Engineer: The target is acyl carrier protein from Bacillota: MEKKRIIEAIHEQVKAADFDDHGKAVLSMKDVADGQLIMDVLEELKSDTTFDFDFDLDKMELTVHNPEDDLDGFIRRHPSPQKCK

The starting antibody Fv is: VH: EVQLVESGGGLVQPGGSLRLSCAASGFTVLYLNIHWVRQAPGKGLEWVASINDFFGKTSYADSVKGRFTISADTSKNTAYLQMNSLRAEDTAVYYCARLGTGKDLGGGFSRSLFYWGQGTLVTVSS VL: DIQMTQSPSSLSASVGDRVTITCRASQSVVSLLAWYQQKPGKAPKLLIYSADYLQSGVPSRFSGSRSGTDFTLTISSLQPEDFATYYCQQSYSYPFTFGQGTKVEIK

Here is the predicted structure of the unmutated complex.
């Protein structure tokens, strides 16, 4: 399945990535899939609140933040939940 | 429907080993964010260990560090707790639990345990 | 480790009473504090997450609040089905410690 292949490719890059002092890694998606497929896969991955993905379609770059490496930074980028949305 | 089912509990002698399983189903996300929480008879809840499967990060309570190992098999949607060098004080009901998803939190952040299995009893006794 | 000191250890109240349970963290956990309800022979159930967010399906008589490192679970009008033990848990720093629990008995 094409989505499963893309998810596995992203996961392998994340496992191999060097996260910086802010728990951030920037990964190239140029050789993984086209931009629309990447966005569709990321929509499925957003279902887990322990992940923070930001995709730049023009650059084909995925920024990943690992909350386990920088929780305080992660909380600042994700403000406290609001009761009524 | 989201479900977590623990298995592998039983009676074991001190110094023995046991492997618990936590099978997850009904999630739309491939990854496992599983925690083990135990409760000794008549006592409160104690956090034991966790795995963030996506980032490969594990954590343990000091009381089990070096003796217990948490792992995950994403292809089976199953997490495991390998328990070695078991002691009488490890006697408890062991629950597996999972963090909430983005859908559960509406885009917010929390590491609260939204989903719980029904528990499996581990008894360590001569 | 962050210690979670929960009080009282137990209480008895009448149906309709306002019940308040407190949990104090030994250091800041920001708002990463949850409340769980556990009935005898059952797994815990999440009531409140992020200090004051009500989990889906939980009655609106339950609410949470935060003042610094002090957290409060309130039941505005106690019902017979609220007989249970309540636990707080911080999830800011590993290990994710629980309070010792509060047993609520209905008179």
């Amino acid at each position: 399945m094409e989505k499963k292949r893309i998810i596995e490719a992203i996961h392998e890059q994340v496992k191999a990535a060097d996260f910086d002092d802010h728990g951030k890694a920037v990964l190239s998606m140029k050789d993984v899939a086209d931009g629309q497929l990447i966005m569709d896969v990321l929509e499925e991955l957003k279902s887990d609140t322990t992940f923070d993905f930001d995709f730049d379609l023009d650059k084909m770059e995925l920024t990943v933040h690992n909350p386990e490496d920088d929780l305080d930074g992660f909380i600042r980028r994700h403000p406290s939940p609001q009761k009524c949305k | 429907e989201v479900q977590l089912v623990e298995s592998g509990g039983g009676l074991v002698q001190p110094g023995g080993s046991l492997r618990l399983s936590c099978a997850a189903s009904g999630f739309t996300v491939l990854y496992l964010n599983i925690h083990w929480v135990r409760q000794a008879p008549g006592k409160g809840l104690e956090w034991v260990a966790s795995i963030n499967d996506f980032f490969g990060k594990t954590s343990y309570a000091d009381s089990v560090k070096g003796r217990f190992t948490i792992s995950a098999d994403t292809s089976k949607n199953t997490a495991y707790l390998q328990m070695n060098s078991l002691r009488a004080e490890d006697t408890a009901v062991y629950y597996c639990a999972r963090l909430g998803t983005g859908k559960d939190l509406g885009g917010g952040f929390s590491r609260s345990l939204f989903y719980w299995g029904q528990g499996t009893l581990v008894t360590v006794s001569s | 480790d962050i210690q979670m000191t929960q009080s009282p250890s137990s209480l008895s109240a009448s149906v309709g009473d306002r019940v308040t349970i407190t949990c104090r963290a030994s250091q800041s956990v920001v708002s990463l504090l949850a409340w769980y309800q556990q009935k005898p022979g059952k797994a815990p159930k999440l009531l409140i997450y992020s200090a004051d967010y009500l989990q889906s399906g939980v009655p609106s008589r339950f609410s949470g609040s935060r003042s610094g490192t002090d957290f409060t679970l309130t039941i505005s009008s106690l019902q017979p089905e609220d007989f249970a033990t309540y636990y707080c848990q911080q999830s800011y720093s590993y290990p994710f410690t629980f309070g010792q629990g509060t047993k609520v008995e209905i008179k």

Analyst: All structures and binding outcomes here are computational predictions, and none has been measured.

Engineer: Numbering sequentially along each chain, would you keep or drop a candidate with VH F55→V and F109→L?

Analyst: Drop it; predicted binding suffers greatly. In CDR-H2, VH F55 lies against target V14, F19, F51 and V64 through P67, while VH F109 in CDR-H3 meets target L71, F74 and I75. The candidate has no reliable pose. Smaller side chains may underfill these largely hydrophobic patches, but the two effects cannot be separated.

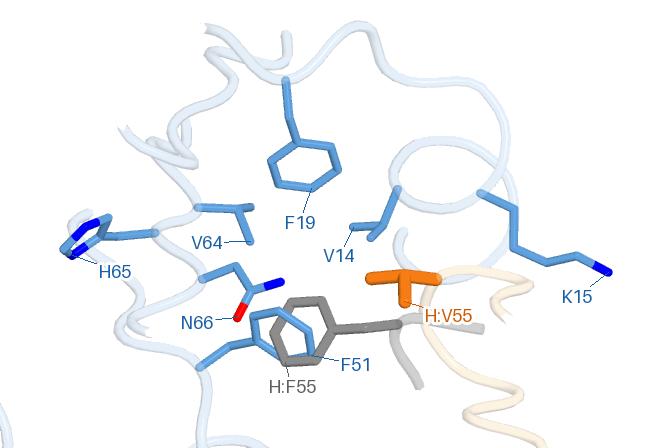
VH F55→V near target V14, F19, F51 and V64, with the old side chain gray, the new one orange and target residues blue. Dashes in these pictures mark polar contacts in a single prediction; the discussion ignores those that don't recur across predictions.

Engineer: Where does VH D53→V and L99→R with VL S50→A stand against the reference, our best design so far?

Analyst: Far behind in predicted binding. VH D53 hydrogen-bonds through its backbone to target H11, and the other two positions have no consistent contact. With the new pose uncertain, the contacts don't explain so large a loss.

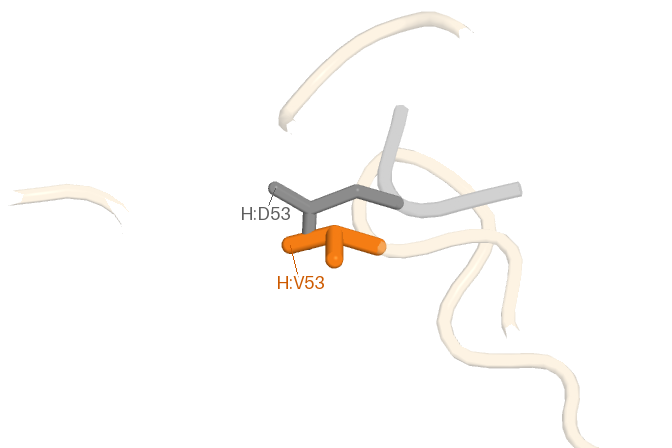
VH D53→V, with no target residue close enough to be drawn.

Engineer: Would VH F55→L with G100→L count as affinity-maturing?

Analyst: No, it sharply erodes predicted affinity, and no dependable pose emerges. Leucine is hydrophobic but lacks the broad ring that VH F55 sets against target V14, F19 and F51. VH G100 has no stable contact, though replacing glycine could restrict CDR-H3. Either substitution might be responsible.

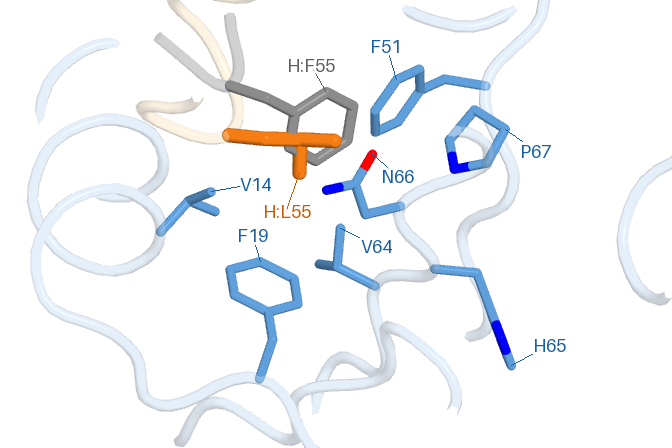
VH F55→L near target V14, F19, F51 and V64.

Engineer: Does binding improve with VH N33→K, F54→T and G100→K?

Analyst: No, modelled binding declines steeply. VH F54 nestles against target H11, V14, F51 and F53, and its backbone bonds to H11. VH N33 only grazes target F51. Losing the ring while adding lysines near a hydrophobic surface could be costly, though the candidate cannot be placed well enough to tell.

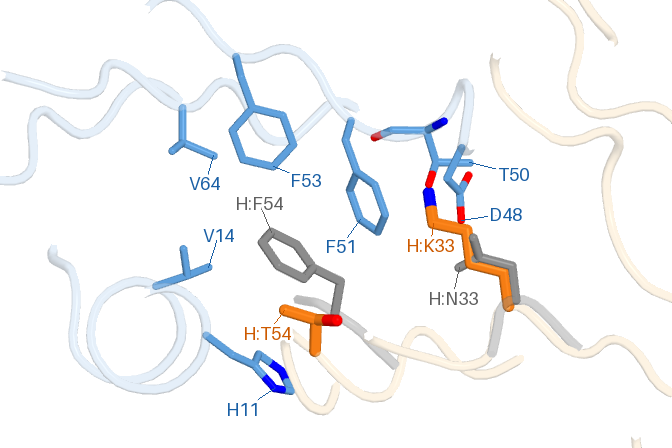
VH F54→T and N33→K, laid onto the reference pose, near target H11, V14, F51 and F53.

Engineer: Briefly: VH G107→Y and binding?

Analyst: Essentially no predicted effect. The CDR-H3 glycine brushes target H78, whereas tyrosine rests on target K46. The new contact brings no evident advantage, so the starting design remains the reference.

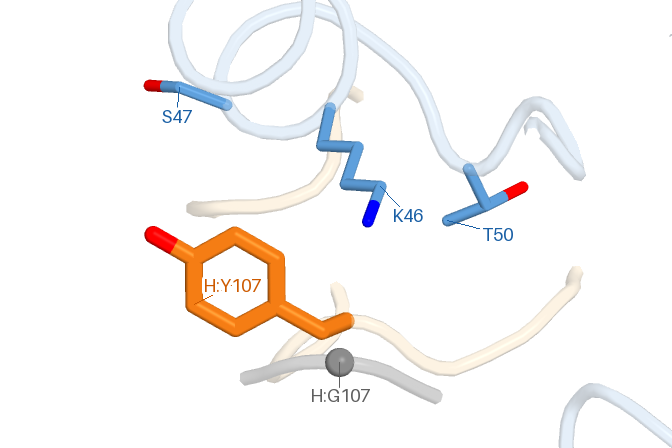
VH G107→Y near target K46, S47 and T50.

Engineer: Would you keep or drop VH F54→Y with VL S50→Y?

Analyst: Drop it; predicted binding suffers, and the pose is uncertain. A hydroxyl on VH F54 may sit poorly beside target V14, F51 and F53. However, VL S50, which has no regular target contact, also becomes much bulkier, so the cause stays open.

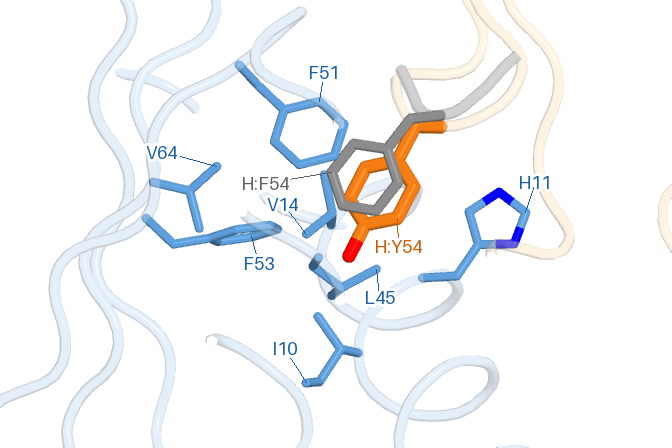
VH F54→Y near target H11, V14, F51 and F53.

Engineer: Where does VH L32→Q with G102→R stand?

Analyst: Ahead in predicted binding, so it becomes the reference. VH L32 in CDR-H1 has no lasting contact, but glutamine hydrogen-bonds to the backbone of target D48. VH G102 in CDR-H3 only skims target K46 through T49. Arginine there bonds to the backbone of target K46, T49, T50 and F51, leans on S47 and T50, and forms a salt bridge with D52. Its long, positive side chain seems suited to backbone carbonyls beside an acid. Nearby packing also rearranges, and this pair alone cannot apportion the credit.

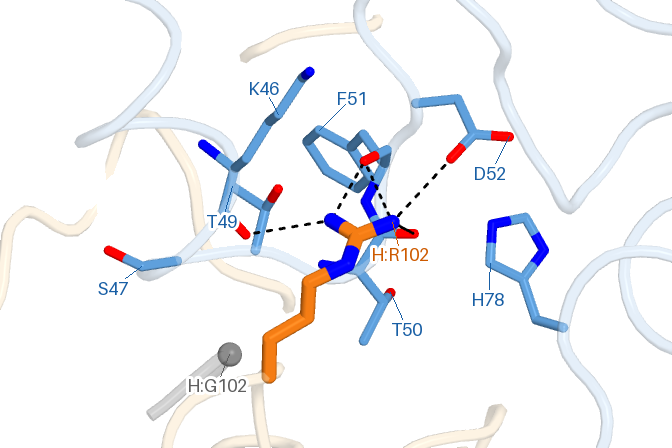
VH G102→R near target K46, S47, T49, T50, F51 and D52.

Engineer: Is VL Y53→W an affinity-maturing substitution?

Analyst: No, predicted affinity stays about flat, so tyrosine remains. This CDR-L2 tyrosine contacts target S80, P81 and K83 and bonds to the P81 backbone. Tryptophan retains only the packing against P81, suggesting that the other contacts contribute little.

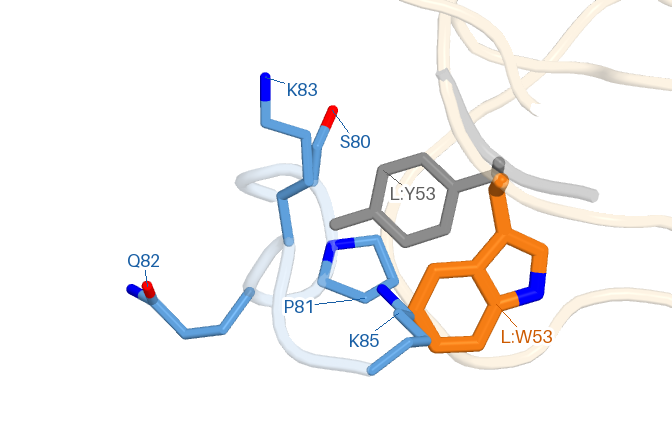
VL Y53→W near target S80, P81, Q82 and K83.

Engineer: Does binding improve with VH T101→S and R102→G plus VL Y92→D?

Analyst: No, computed binding declines, and the pose shifts. VH T101's packing against target D48 and T49 gives way to glancing contact, and the VH R102 network disappears. VL Y92 in CDR-L3 lies against target L71 and bonds to D72, whereas aspartate hardly reaches L71 and might be repelled by D72. Any of these losses could matter.

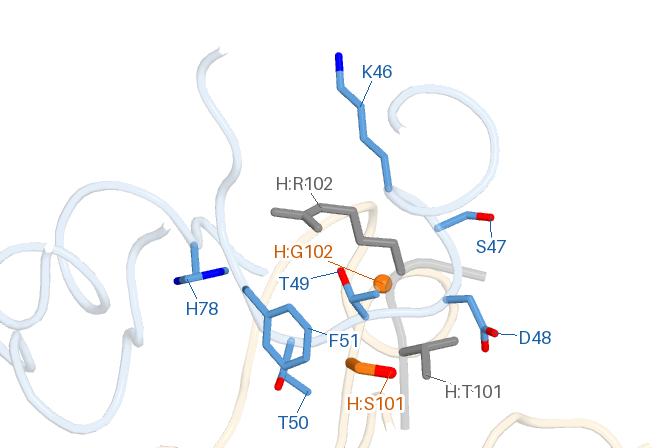
VH R102→G and T101→S near target K46 through F51.

Engineer: Briefly: VH L30→F, G106→V and R111→K, and binding?

Analyst: Together they impair predicted binding. Phenylalanine at VH 30 adds target I7 to the existing H11 contact, and valine at VH 106 loses a faint touch on target P81. Lysine at VH 111 still meets target E68, but without arginine's salt bridge or its packing against L71. Elsewhere, VH F54 stops packing against target H11, and VL Y92 loses its bond to target D72. These losses plausibly outweigh the gains.

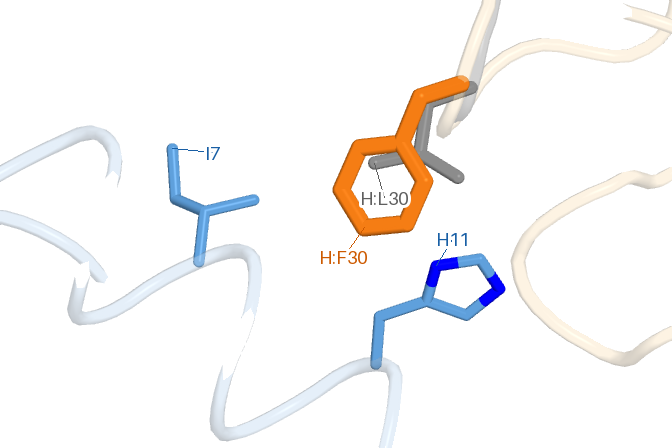
VH L30→F near target I7 and H11.

Engineer: Would you keep or drop VH R102→G on its own?

Analyst: Drop it; binding is predicted to suffer. Glycine merely grazes target S47 and T49, giving up the backbone bonds and the salt bridge to target D52. Because VH Q32 stays in place, this candidate isolates a contribution from the arginine.

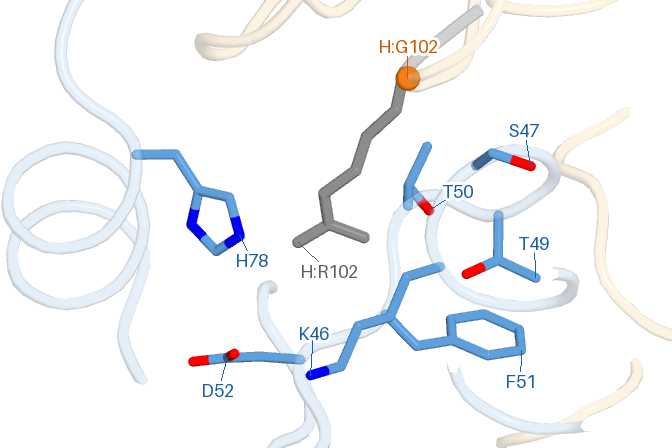
VH R102→G near target S47, T49, T50 and D52.

Engineer: Where does VL D52→S stand against the reference?

Analyst: About level in predicted binding, so aspartate stays. It has packing, a backbone hydrogen bond and a salt bridge with target K83, which serine scarcely touches. This charge pair appears dispensable, perhaps because water competes for it.

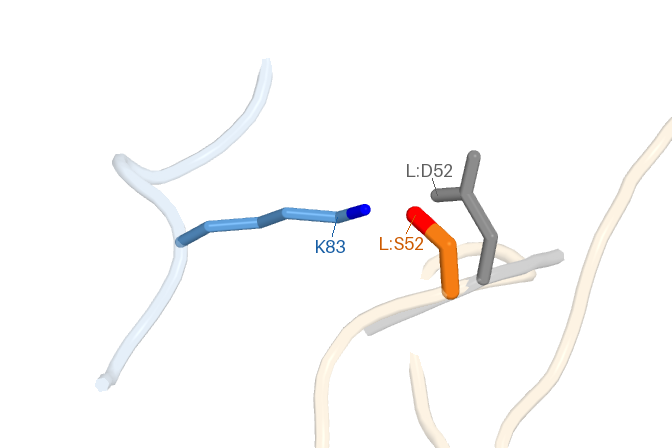
VL D52→S near target K83.

Engineer: Would VH D53→P and L99→T with VL S31→I mature affinity?

Analyst: Yes, predicted affinity rises, and all three enter the reference. Proline at VH 53 loses the backbone bond to target H11, VH 99 still lacks a consistent contact, and VL 31 goes from none to brushing target S80. Neighbouring VL L32 gains packing against target L71, while VH F54 loses target I10. These contacts don't readily explain the gain. Proline might stiffen CDR-H2, but no substitution is isolated.

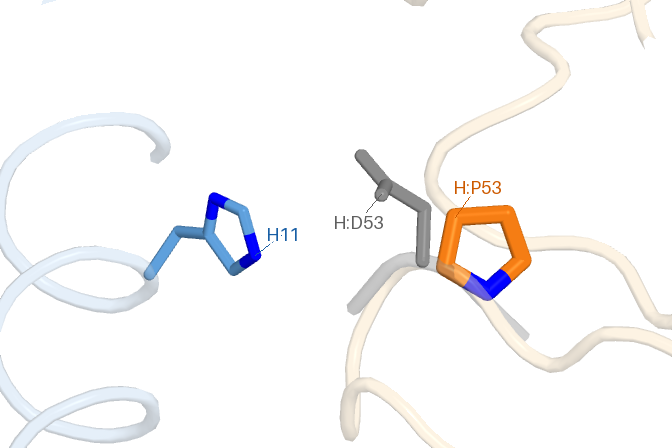
VH D53→P near target H11.

Engineer: Does binding improve with VH F55→L and K103→S plus VL Y53→H?

Analyst: No, predicted binding falls sharply, leaving no trustworthy pose. The candidate gives up the VH F55 ring, the VH K103 salt bridge to target D48, and the VL tyrosine against target S80, P81 and K83. Every candidate replacing VH F55 so far fares badly, which suggests the ring matters, although each carries other substitutions.

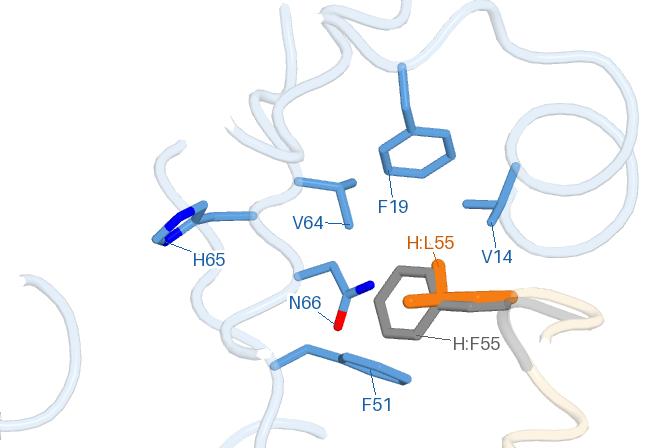
VH F55→L near target V14, F19, F51, V64 and N66.

Engineer: Briefly: VH Y31→L and binding?

Analyst: It improves predicted binding and is carried forward. The CDR-H1 tyrosine contacts target I7, L45 and T49, while leucine keeps only L45. Elsewhere, VH R102 gains a hydrogen bond to target H78, and VH F109 and VL I31 gain packing against target I75, though VL D52 loses its backbone bond to target K83. The smaller side chain may let the Fv settle more favorably.

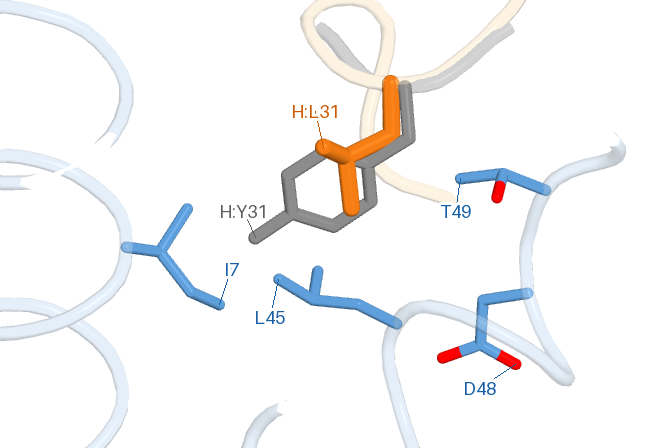
VH Y31→L near target I7, L45, D48 and T49.

Engineer: Which design is best overall?

Analyst: That last candidate, predicted to bind far better than the start. It carries VH Y31→L, L32→Q, D53→P, L99→T and G102→R, plus VL S31→I: VH: EVQLVESGGGLVQPGGSLRLSCAASGFTVLLQNIHWVRQAPGKGLEWVASINPFFGKTSYADSVKGRFTISADTSKNTAYLQMNSLRAEDTAVYYCARTGTRKDLGGGFSRSLFYWGQGTLVTVSS VL: DIQMTQSPSSLSASVGDRVTITCRASQSVVILLAWYQQKPGKAPKLLIYSADYLQSGVPSRFSGSRSGTDFTLTISSLQPEDFATYYCQQSYSYPFTFGQGTKVEIK

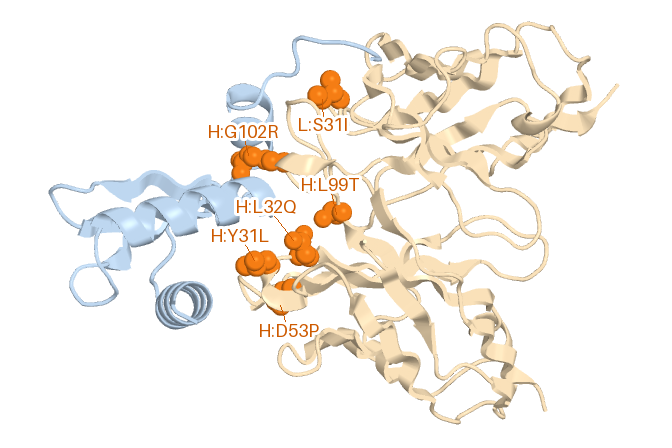
The final complex, with the target pale blue, the binder pale orange and side chains that differ from the start as orange spheres.

Engineer: What does this target want from a binder?

Analyst: The predictions most directly favor arginine at VH 102, reaching target D52 and the backbone around K46 to F51, and leucine over tyrosine at VH 31, against target L45. Nearby, VH Q32 and K103 offer polar partners to target D48.

They also favor phenylalanines at VH 54 and 55 on the hydrophobic patch around target V14 and F51. Around target E68 to I75, they favor retaining VH F109 for packing, VH R111 for its salt bridge, and VL Y92 for packing and hydrogen bonding. That evidence comes from combined substitutions, as does the support for VH P53, VH T99 and VL I31.

VH 107, VL 52 and VL 53 tolerate the single substitutions tried without gaining from them. The predictions argue against shrinking the central phenylalanines, removing the CDR-H3 arginines, or assuming that an extra contact means tighter binding.